Engineer: What surface does this minibinder cover?

Analyst: A mostly helical face of a four helix bundle protein from a Flavobacteriales bacterium, with a hydrophobic patch bordered by charged side chains. All structures and binding outcomes here are computed, not measured.

Engineer: The target is: MSQERLDAFNGFCVEEPNEPYGSISSYRDLIIWQHSMDTTEMVYEFAALLPNEERFGLVSQMCRAAVSMPANIAEGCGRGTSSDRQLLSYLRITRGSLYELETHLELARRLYRKLRLDPTPITTRLTSIARMLNRMISKIEARYETLHKDRGGR

The starting binder is: SRADLTPEEIEEEIAFTRRMIQESKEEIEATRKKGDSEENLQKVEELQNFINLLKLILAALQAQ

Co-folded model of the target and the binder:
Amino acid sequence: MSQERLDAFNGFCVEEPNEPYGSISSYRDLIIWQHSMDTTEMVYEFAALLPNEERFGLVSQMCRAAVSMPANIAEGCGRGTSSDRQLLSYLRITRGSLYELETHLELARRLYRKLRLDPTPITTRLTSIARMLNRMISKIEARYETLHKDRGGR
Amino acid sequence: SRADLTPEEIEEEIAFTRRMIQESKEEIEATRKKGDSEENLQKVEELQNFINLLKLILAALQAQ
């Protein structure tokens, strides 16, 4: 497949700097979704290093947590879920899956020290995703707190 | 749920989302005035990602 066709998959901005904030038309254009997809791919590669005994244990749990991140970002943006309250719920689920995945990666490192597993490339990306999630969640929570006070009346 | 929202409630959600977009744009401007430290550039990127997410929500609300 040519690079021009891969670039066309991201719209028509193949050689010029893309202005993603002016061309957002789907959750696929969101950097947080794209990074979550990349991270999931890395998790599958990492999980393949674990012993077969973990196929239905840490491997299954780790990959499930990873897949949940981009899936819940996409659900939060769906037409049937389009309110700020519903978005907040999906972002919180995404953050929960992120923390779960971090725990699974640390467990894999501790339980299989002799394999010398290095989850750092994954945890570096998870830190970036967590920063975005925490900012988004905090902004929505703060706005709802302000709105609630204004509507509470006296 | 969205299925339970009245037209008035939908308009309130639209206004709420628009205010968050505007406040985030203002925060980007304020952050840029502080200089281009790595922390400030990261904050601007995070806020731009939030605005993009809110634009998707706004479009879905307006299609109601």
């Amino acid at each position: 497949m040519s690079q021009e066709r891969l670039d066309a998959f991201n719209g028509f901005c193949v050689e010029e700097p893309n202005e993603p904030y002016g061309s957002i038309s789907s959750y696929r254009d969101l950097i947080i979704w794209q990074h979550s997809m990349d991270t999931t791919e890395m998790v599958y590669e990492f999980a393949a290093l674990l012993p077969n005994e973990e196929r239905f244990g840490l491997v299954s749990q780790m990959c499930r947590a990873a897949v949940s991140m981009p899936a819940n970002i996409a659900e939060g943006c769906g037409r049937g879920t389009s309110s700020d309250r519903q978005l907040l719920s999906y972002l919180r689920i995404t953050r929960g899956s992120l923390y779960e995945l971090e725990t699974h990666l640390e467990l894999a490192r501790r339980l299989y020290r002799k394999l010398r597993l290095d989850p750092t490339p994954i945890t570096t990306r998870l830190t970036s995703i967590a920063r975005m999630l925490n900012r988004m969640i905090s902004k929505i929570e703060a706005r709802y707190e302000t709105l609630h006070k204004d509507r509470g009346g006296r | 749920s969205r299925a339970d929202l009245t037209p008035e409630e939908i308009e309130e959600e639209i206004a709420f989302t628009r205010r968050m977009i505007q406040e985030s744009k203002e925060e980007i401007e304020a952050t840029r005035k502080k200089g281009d430290s790595e922390e400030n550039l990261q904050k601007v990127e995070e806020l731009q990602n939030f605005i993009n997410l809110l634009k998707l929500i706004l479009a879905a609300l307006q299609a109601q």

What about arginine in place of Glu46, serine in place of Asn52 and proline in place of Leu53, all in helix 2?

Analyst: Glu46 pairs with target Arg131 and Arg135, Asn52 touches target Ile24, and Leu53 sits in the hydrophobic patch. The mutant is predicted to bind far more weakly, with no reliable pose. Charge repulsion and a proline-broken helix are both plausible causes.

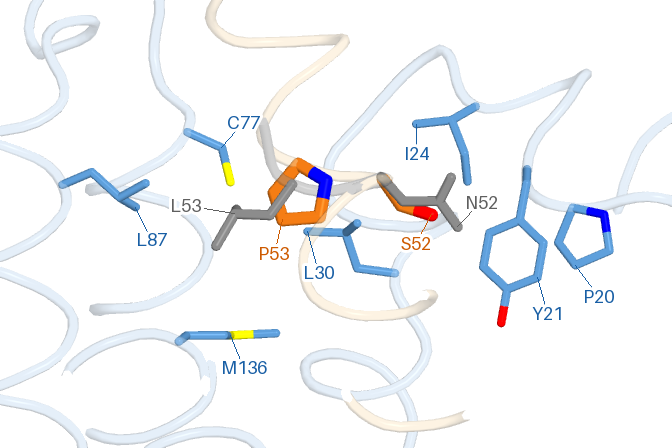
Proline in place of Leu53 and serine in place of Asn52 near target Ile24 and Leu87, with old side chains gray, new ones orange and target residues blue. In every panel, a dashed line is a polar contact in that particular model; only those that persist from model to model count as bonds in the text.

Engineer: Methionine in place of Glu13, tyrosine in place of Asn52 and aspartate in place of Gln64?

Analyst: Glu13, in helix 1, touches target Ser83, Asn52 meets target Ile24, and terminal Gln64 grazes target Arg79. These changes are predicted to impair binding severely. No dependable structure shows why.

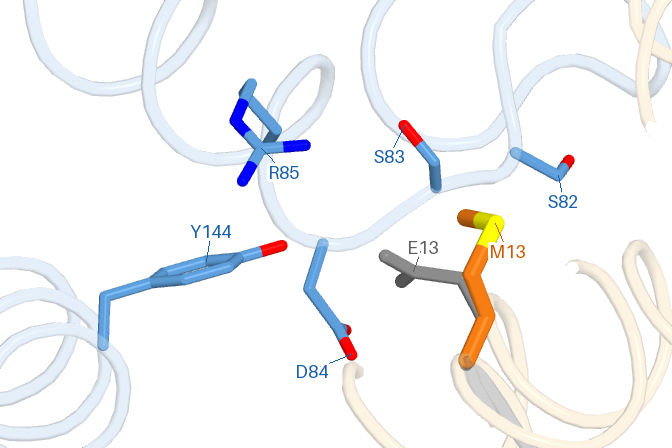
Methionine in place of Glu13, near target Ser83 and Asp84.

Engineer: Serine in place of Thr17 and methionine in place of Ser24, in helix 1?

Analyst: Thr17 hydrogen-bonds to target Asp84, and Ser24 brushes target Lys139. This is expected to be a much weaker binder. Methionine rests against that lysine, but the hydrogen bond and binder Ile57's contact with target Leu87 disappear, perhaps outweighing the gain.

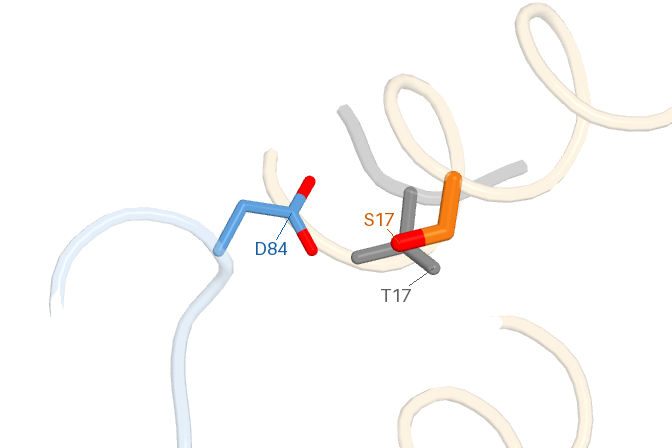
Serine in place of Thr17, near target Asp84.

Engineer: Isoleucine in place of Glu13, leucine in place of Met20 and phenylalanine in place of Leu53?

Analyst: Glu13 meets target Ser83, Met20 touches target Ile140 and Arg143, and Leu53 occupies the patch. The combination is predicted to be very harmful. Its placement is uncertain, though phenylalanine may crowd the patch.

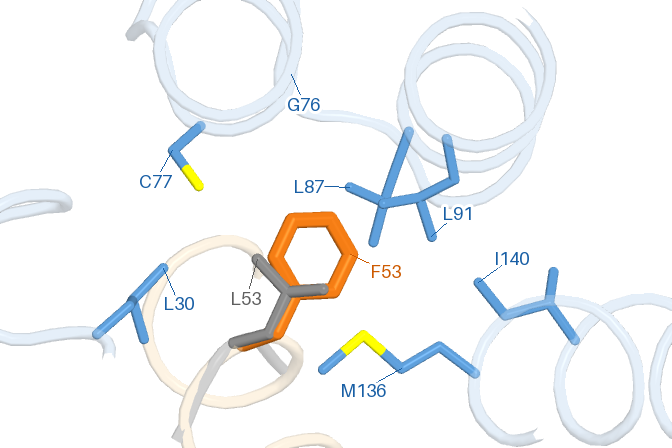
Phenylalanine in place of Leu53, near target Cys77, Leu87 and Met136.

Engineer: Alanine in place of Ser1 and lysine in place of Leu54?

Analyst: The originals only graze target Gln86 and Asp84, respectively. This mutant is predicted to bind more tightly and becomes the incumbent, the design that further changes build on. Alanine makes no lasting contact, while Lys54 forms a salt bridge with target Asp84, and binder Glu13 gains one with target Arg143. Charge pairing probably helps.

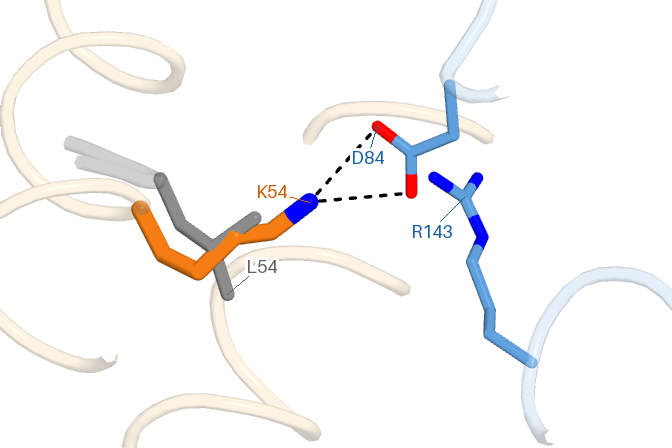
Lysine in place of Leu54, near target Asp84 and Arg143.

Engineer: Lysine in place of Glu27, arginine in place of Glu46 and methionine in place of Leu61?

Analyst: The glutamates pair with target Lys139 and Arg135, and Leu61 touches target Thr81. The set is predicted to impair binding greatly. No clear pose emerges, but both new positive charges would likely face repulsion.

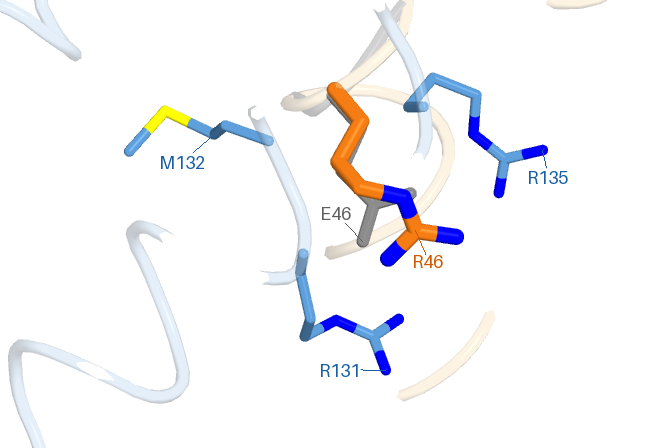
Arginine in place of Glu46, near target Arg131 and Arg135.

Engineer: Glutamate in place of Gln42 and isoleucine in place of Leu53?

Analyst: Gln42 hydrogen-bonds to target Arg131, and Leu53 touches target Leu87 and Met136. The mutant is predicted to bind much more weakly. The binder shifts, glutamate pairs with that arginine, and isoleucine additionally reaches target Leu30 and Cys77. These contacts don't explain the loss.

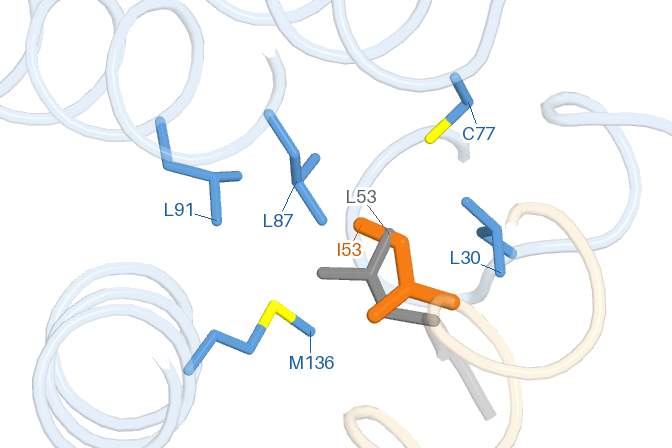
Isoleucine in place of Leu53, near target Leu30, Cys77 and Leu87.

Engineer: Aspartate in place of Glu12 and glutamine in place of Glu46?

Analyst: Glu12 has no steady partner, while Glu46 pairs with target Arg135. This is expected to be a far weaker binder, with no trustworthy pose. Losing that salt bridge may contribute.

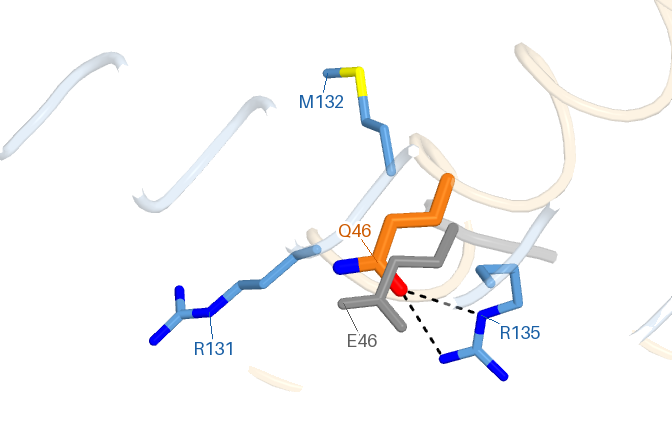
Glutamine in place of Glu46, near target Arg131 and Arg135.

Engineer: Methionine in place of Asn52 and serine in place of Lys55?

Analyst: Asn52 touches target Ile24, and Lys55 skims target Tyr21. The pair is predicted to be harmless but no improvement, so the incumbent stays. Methionine covers target Pro20, Tyr21 and Ile24, while binder Met20 loses target Lys139, possibly an even trade.

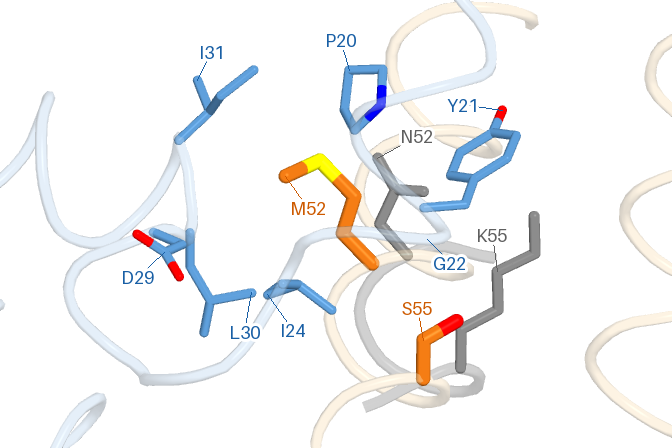
Methionine in place of Asn52 and serine in place of Lys55, near target Tyr21 and Ile24.

Engineer: Histidine in place of Lys43, arginine in place of Lys54 and serine in place of Ala60?

Analyst: Lys43 lies against target Arg135, Lys54 pairs with target Asp84, and Ala60 grazes target Gly80 and Thr81. Together the changes are predicted to be very harmful. Without a credible pose, the cause stays open.

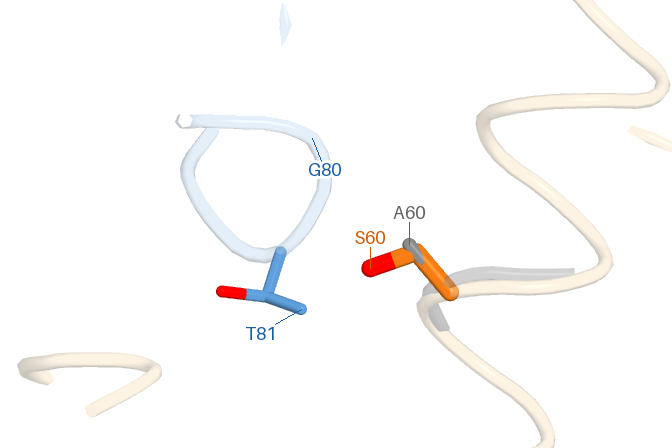
Serine in place of Ala60, near target Gly80 and Thr81.

Engineer: Valine in place of Asn49, isoleucine in place of Asn52 and serine in place of Gln64?

Analyst: The asparagines touch target Met132 and Ile24, and Gln64 brushes target Thr81. This mutant is predicted to bind far more weakly. Its position is unresolved, but two beta-branched residues might destabilize helix 2.

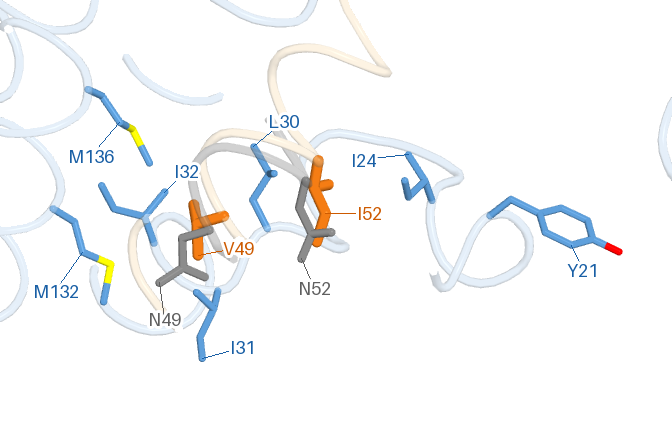
Valine in place of Asn49 and isoleucine in place of Asn52, near target Ile24 and Met132.

Engineer: Tyrosine in place of Arg2, glutamine in place of Glu27 and alanine in place of Lys33?

Analyst: Only Glu27 has a steady partner, target Lys139. The changes are predicted to improve binding, giving a new incumbent. The binder shifts, and Tyr2, in its opening loop, lies against target Thr81 and Ser82, hydrogen-bonding to target Asp84 and, backbone to backbone, to Ser82. Binder Glu9 also pairs with target Arg151. These gains may outweigh Glu27's lost salt bridge.

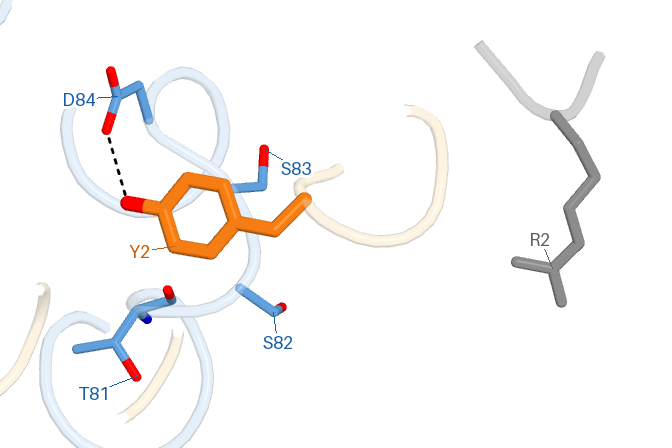
Tyrosine in place of Arg2, near target Thr81, Ser82 and Asp84.

Engineer: Serine in place of Ala1, glutamine in place of Glu9 and glutamate in place of Gln27?

Analyst: Ala1 and Gln27 make only glancing contacts, while Glu9 pairs with target Arg151 and Arg154. This is expected to be a weaker binder. Glu27 regains target Lys139, but Gln9 holds nothing steadily and binder Glu13 loses its bridge to target Arg151, suggesting that end of helix 1 loosens.

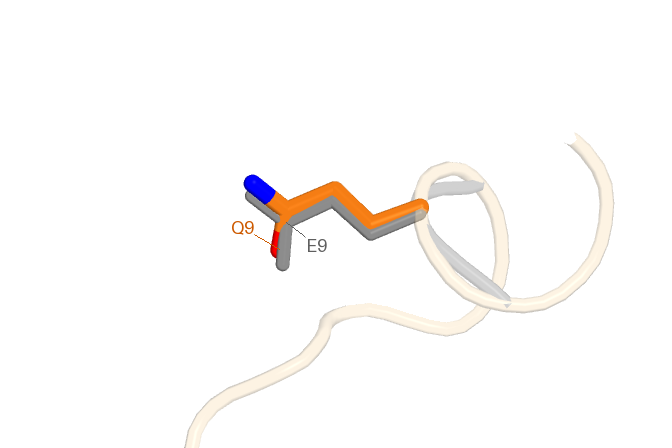
Glutamine in place of Glu9, with no target residue close enough to draw.

Engineer: Leucine in place of Tyr2 and proline in place of Lys55?

Analyst: Tyr2 holds the target loop around Ser82, and Lys55 touches target Ile24. The pair is predicted to impair binding severely, leaving no convincing pose. Leucine lacks tyrosine's hydroxyl, and proline probably disrupts helix 2.

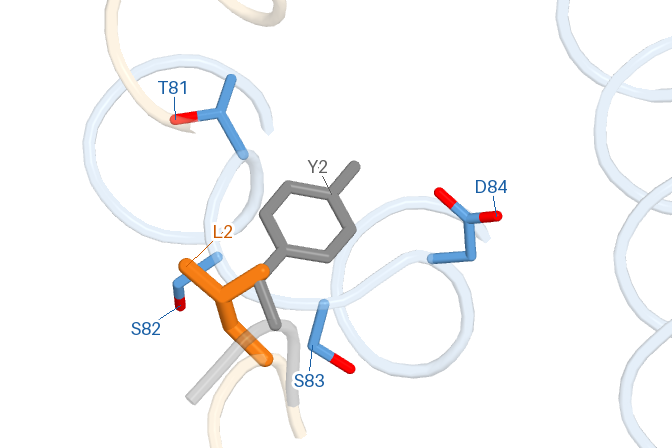
Leucine in place of Tyr2, near target Ser82 and Asp84.

Engineer: Glutamine in place of Glu9, leucine in place of Phe50 and leucine in place of Lys54?

Analyst: Glu9 pairs with target Arg151 and Arg154, Phe50 lies against target Arg135 and Lys139, and Lys54 now lacks a steady partner. The mutant is predicted to bind more tightly and becomes the incumbent. Gln9 touches target Arg151, Leu50 keeps both neighbors, and Leu54 grazes target Ile140. Binder Glu12 and Phe16 gain contact with target Leu147, so helix 1 may settle better. Gln9 also appears in a losing mutant, so context seems to matter.

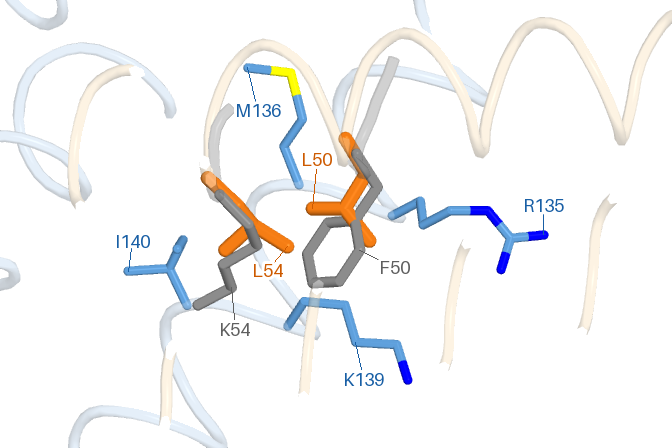
Leucine in place of both Phe50 and Lys54, near target Arg135, Lys139 and Ile140.

Engineer: Histidine in place of Gln9, methionine in place of Glu13 and leucine in place of Glu45?

Analyst: Gln9 touches target Arg151, Glu13 bridges target Arg143 and Arg151, and Glu45 hydrogen-bonds to target His35. The set is predicted to be very harmful. No reliable complex emerges, plausibly because hydrophobic side chains cannot replace those polar bonds.

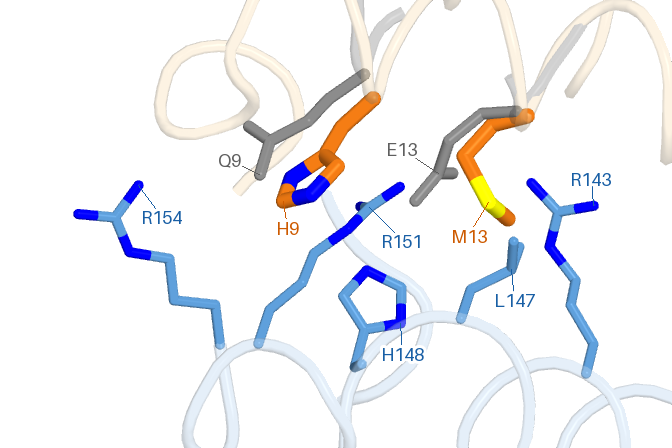
Methionine in place of Glu13 and histidine in place of Gln9, near target Arg143 and Arg151.

Engineer: Lysine in place of Leu47 and aspartate in place of Asn49?

Analyst: Leu47 touches target Arg135, and Asn49 hydrogen-bonds to the backbone of target Ile31 and Ile32. This is expected to be a much weaker binder, of uncertain placement. Lysine may repel the arginine, and aspartate lacks asparagine's hydrogen-bond donor.

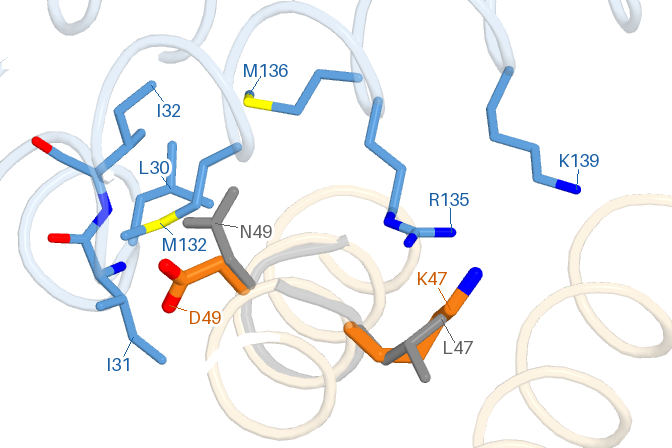
Aspartate in place of Asn49 and lysine in place of Leu47, near target Ile31, Ile32 and Arg135.

Engineer: Tyrosine in place of Asn52, valine in place of Leu56 and methionine in place of Ala60?

Analyst: Asn52 hydrogen-bonds to target Asp29's backbone, Leu56 touches target Ser26 and Leu30, and Ala60 skims target Thr81. The mutant is predicted to bind far more weakly. Its pose is unsettled, though a lost hydrogen bond and poorer packing could contribute.

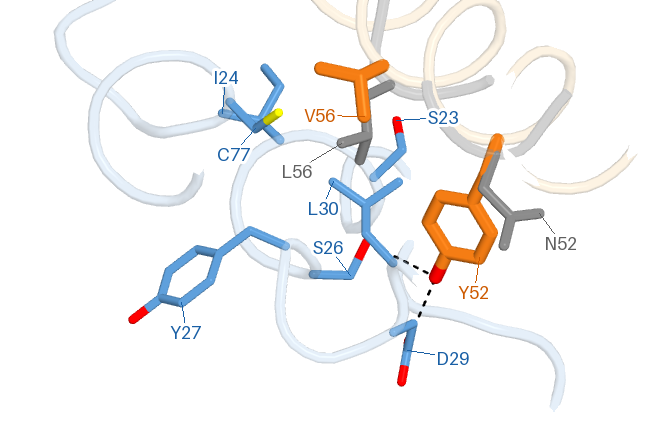
Tyrosine in place of Asn52 and valine in place of Leu56, near target Ser26, Asp29 and Leu30.

Engineer: Which design comes out best overall?

Analyst: The incumbent carrying Ala1, Tyr2, Gln9, Gln27, Ala33 and Leu50, with Leu54 restored. It is predicted to bind far more tightly than the start: AYADLTPEQIEEEIAFTRRMIQESKEQIEATRAKGDSEENLQKVEELQNLINLLKLILAALQAQ

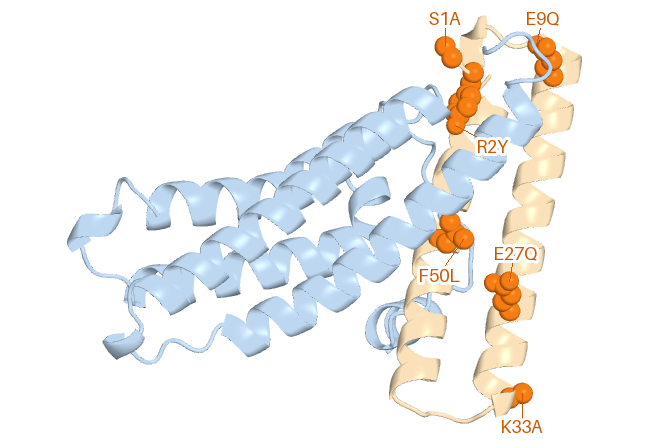
The final complex, target pale blue and binder pale orange, with side chains that differ from the start as orange spheres.

Engineer: What does this target want from a binder?

Analyst: The predictions favor glutamates at binder positions 13 and 46, facing the target's arginines, and leucines at 53 and 56 on its hydrophobic patch. They favor hydrogen bonds from binder Tyr2, Thr17, Glu45 and Asn49, with packing from Phe16 and Met20. They disfavor prolines in helix 2, positive charges at 27, 46 or 47, and aromatic or beta-branched residues at 53. Because every mutant combines changes, each single-position preference remains an inference.